# Minibinder design against bacterial KhpA

The starting design was a 73-residue minibinder that lay against the bacterial RNA-binding protein KhpA through its first two helices.

Target sequence: MEDLIRFIAENLTGDPDSIEVESYERSGTTVYELRVPASDMGRVIGRHGRMAAAIRRVINAAPLAAGQRCILDIEEAA

Starting design: MEEEFEKALEDFLDALLDDPDPGDEKTFIKIVKAFYKADPEIIEKIIKRLYKRKKGEKKKLAKALLKILKKLS

Backbone model:
Amino acid sequence: MEDLIRFIAENLTGDPDSIEVESYERSGTTVYELRVPASDMGRVIGRHGRMAAAIRRVINAAPLAAGQRCILDIEEAA
Amino acid sequence: MEEEFEKALEDFLDALLDDPDPGDEKTFIKIVKAFYKADPEIIEKIIKRLYKRKKGEKKKLAKALLKILKKLS
């Protein structure tokens, strides 16, 4: 799952070295933290949040999710 | 589960095509090829739907990609 999230983000931003993906579990939910540069946030979020919403649907419907609930947090890299 | 993934993936690729510009053709093609490797039938179906629904340069890109994918099969 982390590899899928990283793949999508690096292709949207064009900067694979700036992408950070981490995960942890909380109460039966896997939380994925995606960190991208502030300059690339617009590409990952998309107009009206359409891209972010689409990404979230893909990761929750993917066979890799195995029926688990997945949360994607998109944050700025420090 | 597969139907939900297909719909989610179609929405993602549709959004990628509609995004006015991070994307040049290279980004869209690269992502589609990666997903095609994992599930060729689902991706071909999605791209055909986008081809029918899109206009202009987006339609041309979808058509060209269908040709590229057929060569990969």
């Amino acid at each position: 799952m982390e590899d899928l999230i990283r793949f999508i983000a690096e292709n949207l931003t064009g900067d694979p070295d700036s992408i950070e993906v981490e995960s942890y579990e909380r109460s039966g939910t896997t939380v994925y933290e995606l960190r991208v540069p502030a300059s690339d946030m617009g590409r990952v979020i998309g107009r009206h949040g359409r891209m972010a919403a689409a990404i979230r649907r893909v990761i929750n419907a993917a066979p890799l999710a195995a029926g688990q609930r997945c949360i994607l947090d998109i944050e700025e890299a420090a | 589960m597969e139907e939900e993934f297909e719909k989610a993936l179609e929405d993602f690729l549709d959004a990628l095509l509609d995004d006015p510009d991070p994307g040049d053709e290279k980004t869209f093609i690269k992502i589609v090829k990666a997903f095609y490797k994992a599930d060729p039938e689902i991706i071909e179906k999605i791209i055909k739907r986008l081809y029918k629904r899109k206009k202009g340069e987006k339609k041309k890109l979808a058509k060209a990609l269908l040709k590229i994918l057929k060569k990969l099969s």

On binder helix 1, F12 sat among target I8, M51, A54, I55 and V58, while A8 faced target R57 and V58 and F5 covered target A61, A62 and P63. Binder D11 and D18 formed salt bridges with target R57 and R50, respectively. Helix 2 rested on target L4, F7 and N11.

All structures and outcomes here came from computation, and none was measured in the lab. Substitutions refer to the binder, and each round was compared with the parent sequence, the best design up to that point.

## 1. A8D+A15P+P20A

A8D+A15P+P20A ranked far lower than the starting design. The variant could not be placed reliably on the target, so its contacts were unknown. Aspartate put a charge where binder A8 had met target V58, and proline tends to break helices. Either could have been responsible.

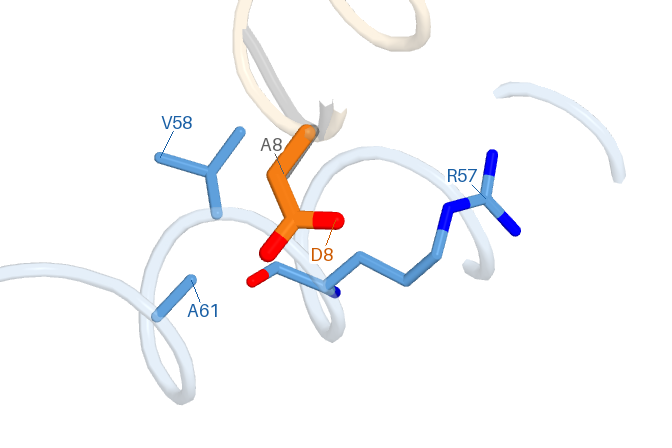
A8D laid onto the parent's pose near target R57, V58 and A61, with the old side chain gray, the new one orange and target residues blue. Each close-up shows one of several predicted models, with close polar atoms joined by dashes; only those that persist from model to model count as bonds in the text.

## 2. E4F+A8L+P22Y

With E4F+A8L+P22Y, the design ranked far lower. Its position on the target was uncertain. Binder E4 had touched target A61, and loop residue P22 had grazed target L12 and R43. All the new side chains were bulkier, so crowding was possible, particularly where A8 had faced target R57 and V58.

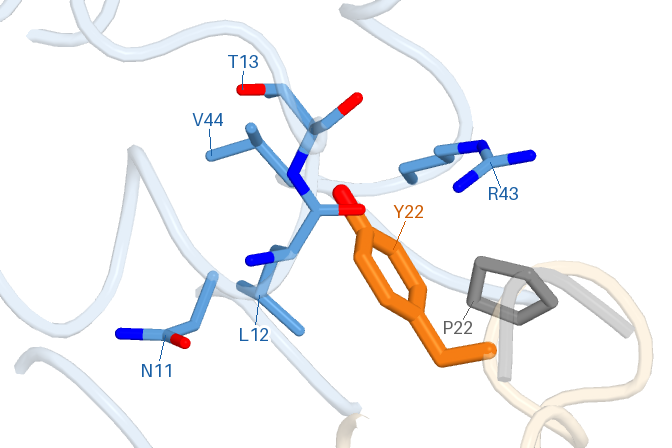
P22Y laid onto the parent's pose near target N11, L12 and R43.

## 3. F5L

F5L left the ranking about level and was not kept. Leucine still touched target A61 and P63 but no longer A62, while binder L9 reached target V58 and binder F35 exchanged target L4 for F7. An aromatic ring seemed dispensable at position 5.

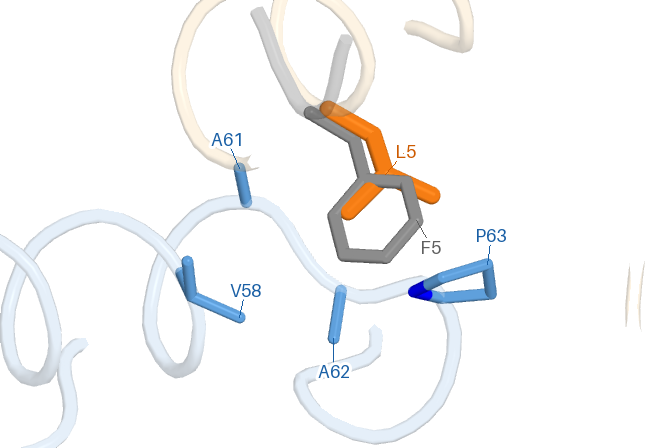
F5L beside target A61, A62 and P63.

## 4. F5Y+K7E+D19F

F5Y+K7E+D19F ranked higher and became the parent sequence. Binder D19 had made no steady contact, whereas F19 lay against target L12, R43 and M51. Y5 kept the contacts of F5, E7 brushed target R57, and binder D24 gained a salt bridge to target R43. The extra nonpolar packing at position 19 was a plausible cause, though it was not tested alone.

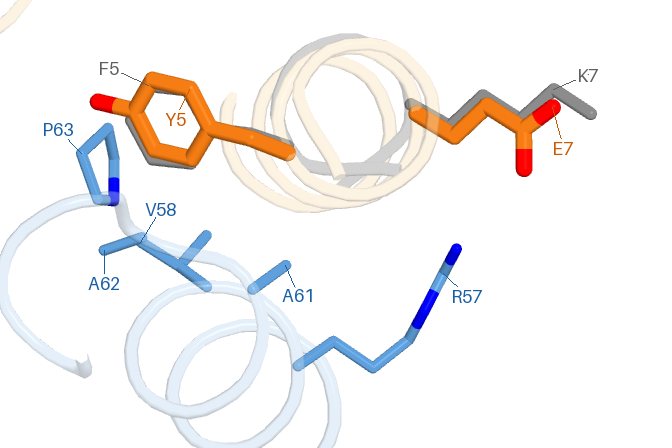
F5Y and K7E near target R57, A61, A62 and P63.

## 5. F28V+K30N+A34G

The ranking was higher with F28V+K30N+A34G, and all three were carried forward. Position 28 made no steady target contact before or after, and the smaller N30 and G34 only skimmed target N11 or F7, where their predecessors had packed. Binder T27 and I31 gained target L12 and binder L9 gained target V58, though binder L16 lost target M51. Trimming helix 2 may have let it settle differently.

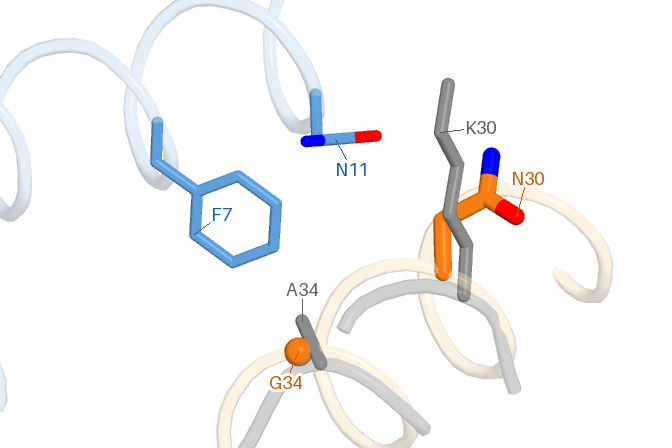
K30N and A34G beside target F7 and N11.

## 6. F12N

F12N alone ranked far lower. No dependable arrangement of the complex emerged. The ring of binder F12 had filled a hydrophobic patch formed by target I8, M51, A54, I55 and V58, which a short, polar asparagine would probably cover poorly.

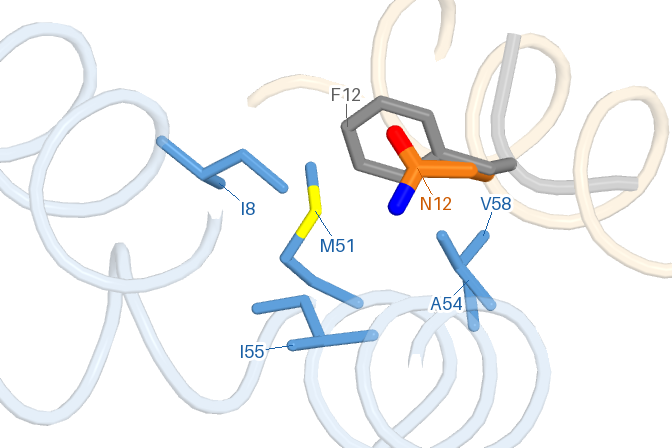
F12N among target I8, M51, A54, I55 and V58.

## 7. A15V+Y36F

A15V+Y36F ranked higher, giving a new parent sequence. Alanine had touched only target R50, while valine also reached target M51 and A54. Position 36 had no steady target contact in either form, and binder D14 lost a salt bridge to target R50. Added nonpolar contact at position 15 was the likelier explanation, but Y36F could have contributed.

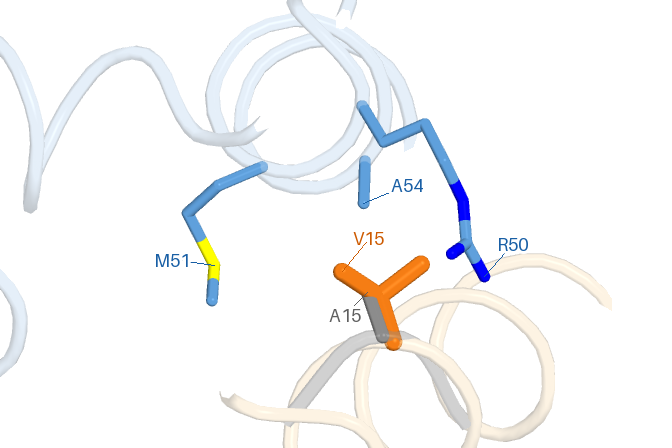
A15V against target R50, M51 and A54.

## 8. T27V

T27V made no appreciable difference to the ranking, so threonine stayed. Valine, similar in shape, still touched target N11 and L12 but could not make threonine's hydrogen bond to the backbone of target N11. That bond appeared to be optional.

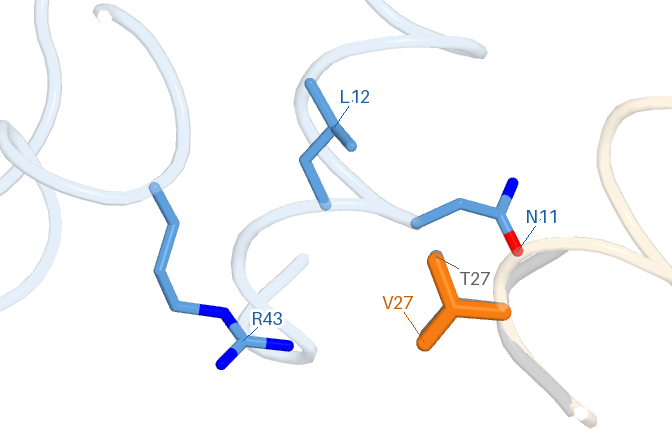
T27V beside target N11 and L12.

## 9. A8W+F12M+D21E

The variant carrying A8W+F12M+D21E ranked far lower. M12 retained target A54 and V58 but lost I8, M51 and I55. W8 reached the same target residues as alanine, binder L9 lost target V58, and position 21 still made no steady contact. Poorer filling of the hydrophobic patch was a likely cause, perhaps compounded by the bulk of tryptophan.

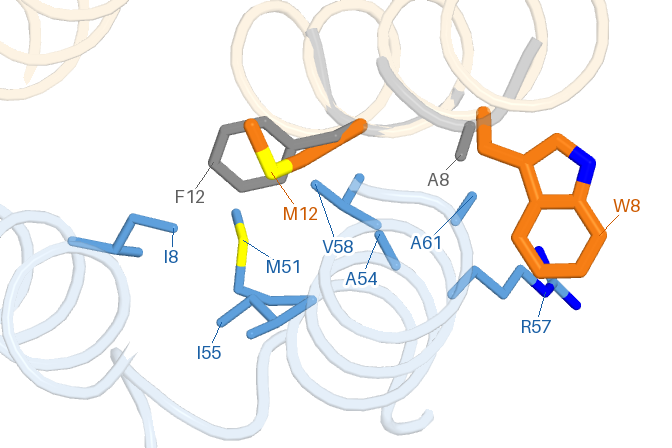
F12M and A8W near target I8, M51, A54, I55, R57 and V58.

## 10. D21A+D24G

D21A+D24G ranked about even with the parent sequence and was set aside. Glycine removed the salt bridge between binder D24 and target R43, while position 21 had no steady contact to lose. This loop salt bridge seemed to add little, as is common for exposed charge pairs.

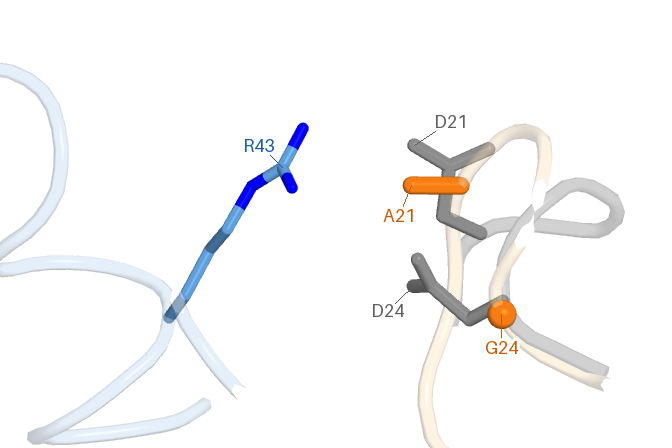
D24G and D21A near target R43.

## 11. Y5F+D24A+F35D

Y5F+D24A+F35D ranked lower. F5 matched the contacts of tyrosine, and A24 gave up the salt bridge that had just seemed expendable. That pointed toward position 35, where aspartate touched target F7 instead of L4 and I8, bringing a charge to a nonpolar surface. Binder T27 also lost its hydrogen bond, and binder F19 shifted from target L12 to G46.

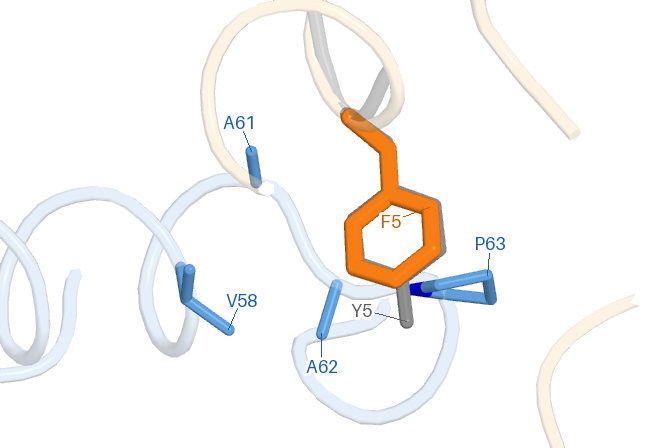
Y5F beside target A61, A62 and P63.

## 12. A8K+D11W+D18E

Combining A8K+D11W+D18E ranked the design far lower. W11 lay against target A53, A54 and R57 but gave up the salt bridge to R57. K8 lost target V58 and put a positive charge beside that same arginine, while E18 preserved the bridge to target R50. Poorer charge matching around target R57 may have driven the drop.

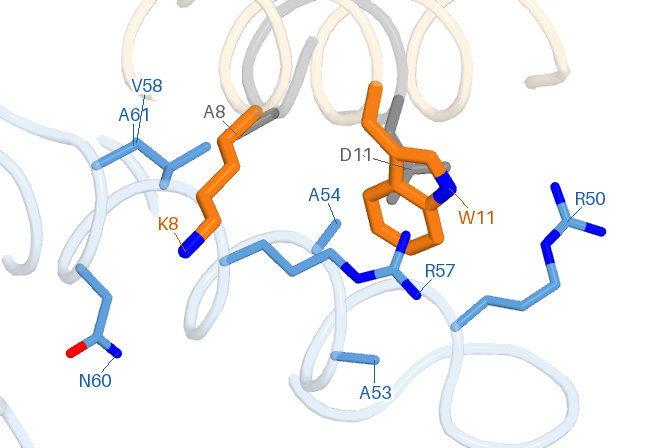
D11W and A8K near target A53, A54, R57 and A61.

## 13. D21T+I31A+F35M

D21T+I31A+F35M came out ranked far lower. A31 lost target L12, M35 traded target L4 and I8 for F7, and binder T27 lost its hydrogen bond. Position 21 again had no steady contact. Both helix 2 replacements were nonpolar, suggesting that size and shape mattered on this face too.

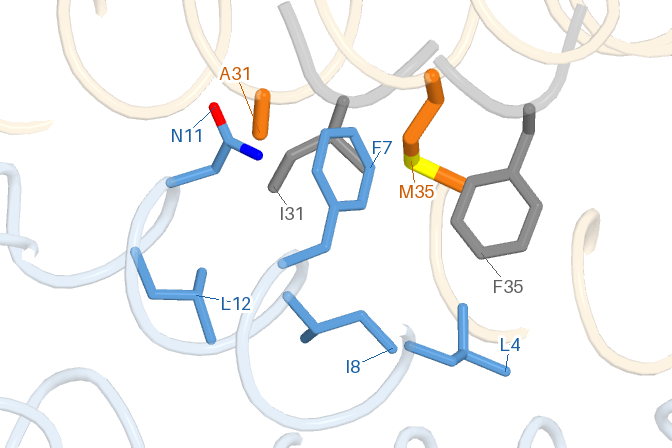
I31A and F35M facing target L4, F7, I8, N11 and L12.

## 14. Y5E+E7Y+V15Q

After Y5E+E7Y+V15Q, the design ranked lower. E5 kept only target P63, Y7 lost the light contact with target R57, and Q15 no longer reached target M51. The salt bridge from binder D18 to target R50 also disappeared. Polar side chains at positions 5 and 15 probably suited those largely nonpolar spots less well.

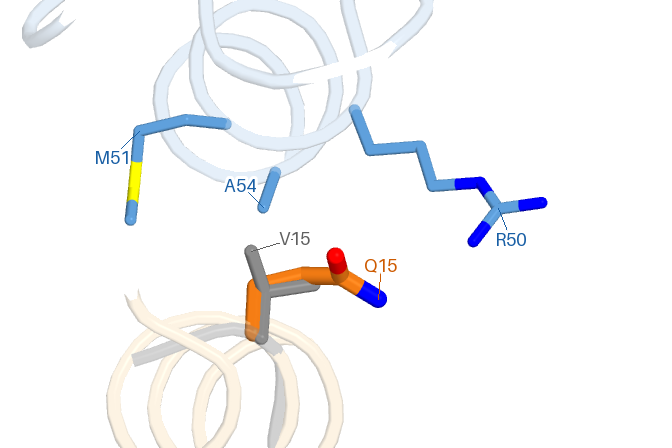
V15Q beside target R50, M51 and A54.

## 15. M1S

M1S ranked higher and was adopted into the parent sequence. Methionine had only grazed target P63, and serine only grazed target A61. The contacts did not explain the gain.

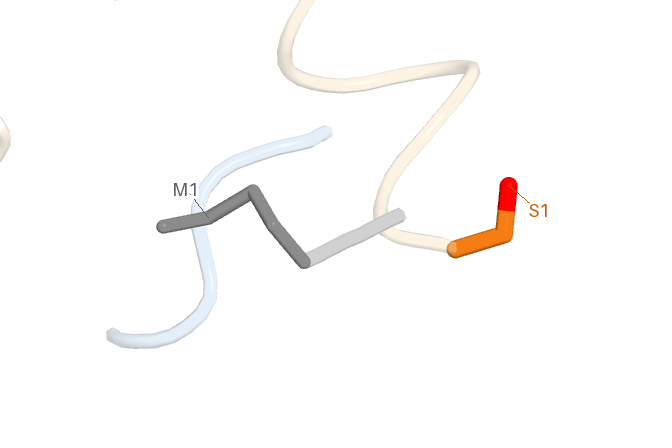
M1S with the old binder laid onto the new pose and no target residue close enough to be drawn.

## 16. F12Y

On its own, F12Y ranked far lower. Tyrosine kept target M51, A54, I55 and V58 but lost I8. The only addition was a hydroxyl, which is costly to bury without a hydrogen-bond partner. Together with the asparagine and methionine variants, this suggested a site needing both the shape and the nonpolar character of phenylalanine.

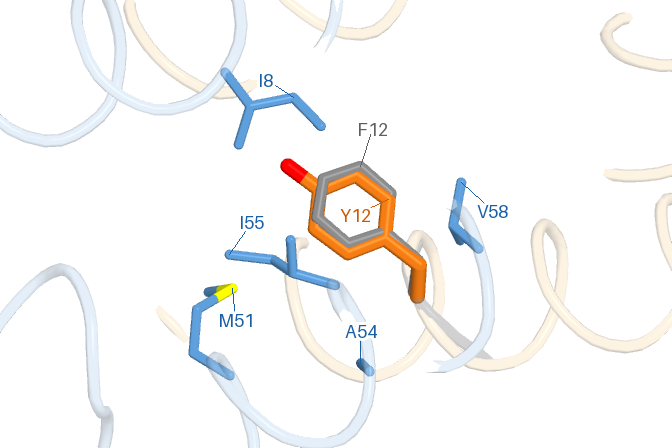
F12Y among target I8, M51, A54, I55 and V58.

## 17. V15T+L16A+F35H

The ranking was far lower for V15T+L16A+F35H. T15 kept target R50 and M51, and A16 lost a faint contact with target L12. Like the other replacements at its position, H35 left target L4 and I8 for F7. Binder T27 moved off target N11 and hydrogen-bonded to target R43. Weakened helix 2 packing may have combined with the more polar position 15.

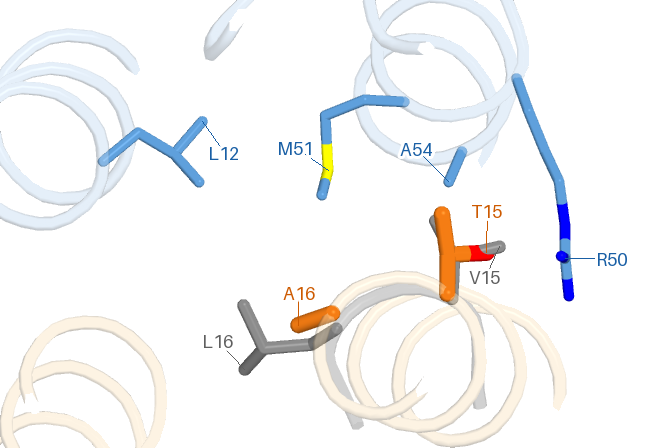
V15T and L16A near target L12, R50, M51 and A54.

## 18. E7N+A8F

E7N+A8F ranked lower. F8 added target A61 to the R57 and V58 that alanine had touched, while N7 lost the slight contact with target R57. The extra contact may have come with crowding, although losing a negative charge near the arginine could also have mattered.

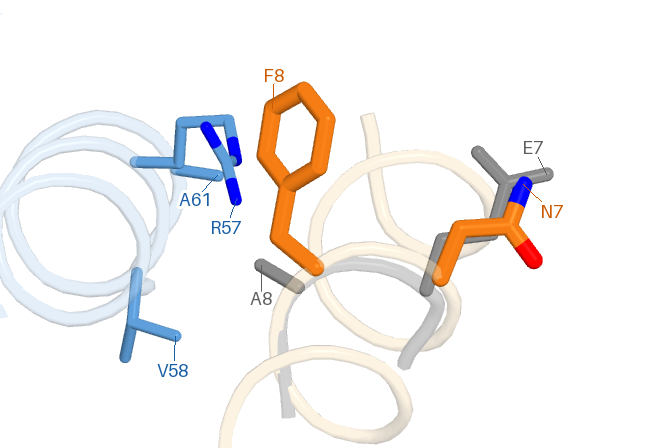
A8F and E7N near target R57, V58 and A61.

## 19. E4A+F19W+I31E

With E4A+F19W+I31E, the design ranked lower. A4 skimmed target A61 as glutamate had, and W19 added target L12 to R43 and M51. E31 exchanged target L12 for I8, placing a charge by nonpolar side chains, and binder T27 lost its hold on target N11. Disturbance of helix 2 was a reasonable explanation, though tryptophan's effect was not separated.

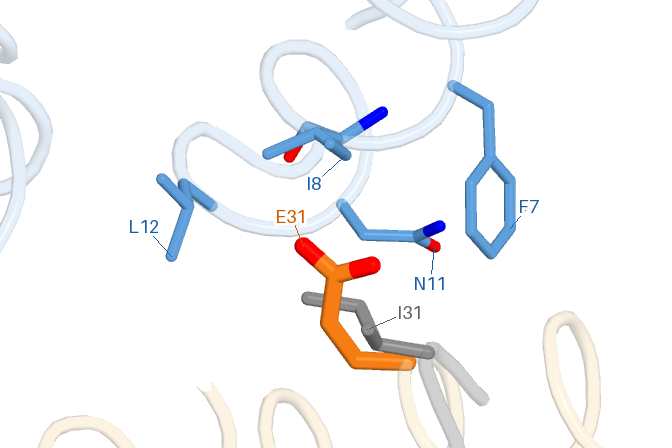
I31E near target F7, I8, N11 and L12.

## The final design and what KhpA wants

The best design was the round 15 variant, carrying M1S+F5Y+K7E+A15V+D19F+F28V+K30N+A34G+Y36F. It ranked far higher than the start, and its interface was predicted with confidence.

Final design: SEEEYEEALEDFLDVLLDFPDPGDEKTVINIVKGFFKADPEIIEKIIKRLYKRKKGEKKKLAKALLKILKKLS

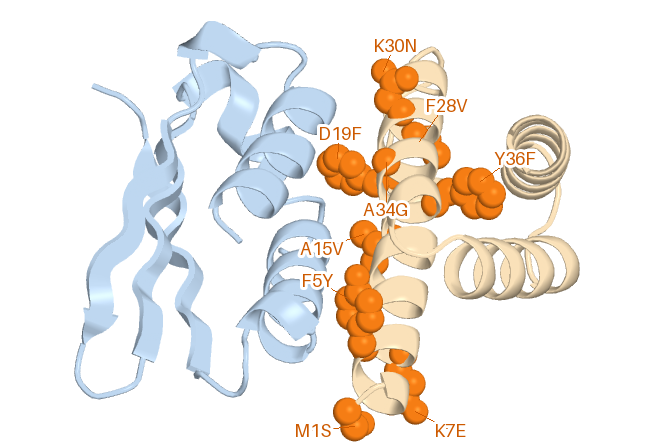
The final complex, with the target pale blue, the binder pale orange and side chains that differ from the start as orange spheres.

The predictions favored a nonpolar core centered on binder F12, facing target I8, M51, A54, I55 and V58. Valine at position 15 and phenylalanine at 19 extended that core over target M51. Position 5 accepted an aromatic ring or leucine near target A61 and P63. On helix 2, they favored I31 against target N11 and L12, and F35 against target L4 and I8.

At the rim, the preferred designs kept binder D11 and D18 paired with target R57 and R50, whereas the D24 salt bridge and T27 hydrogen bond could each be removed with little change.

The clearest thing to avoid was replacing binder F12, even with tyrosine. The predictions also disfavored anything larger than alanine at position 8, polar residues at 5 and 15, and smaller or charged residues at 31 and 35, although those substitutions were only tried in combination with others.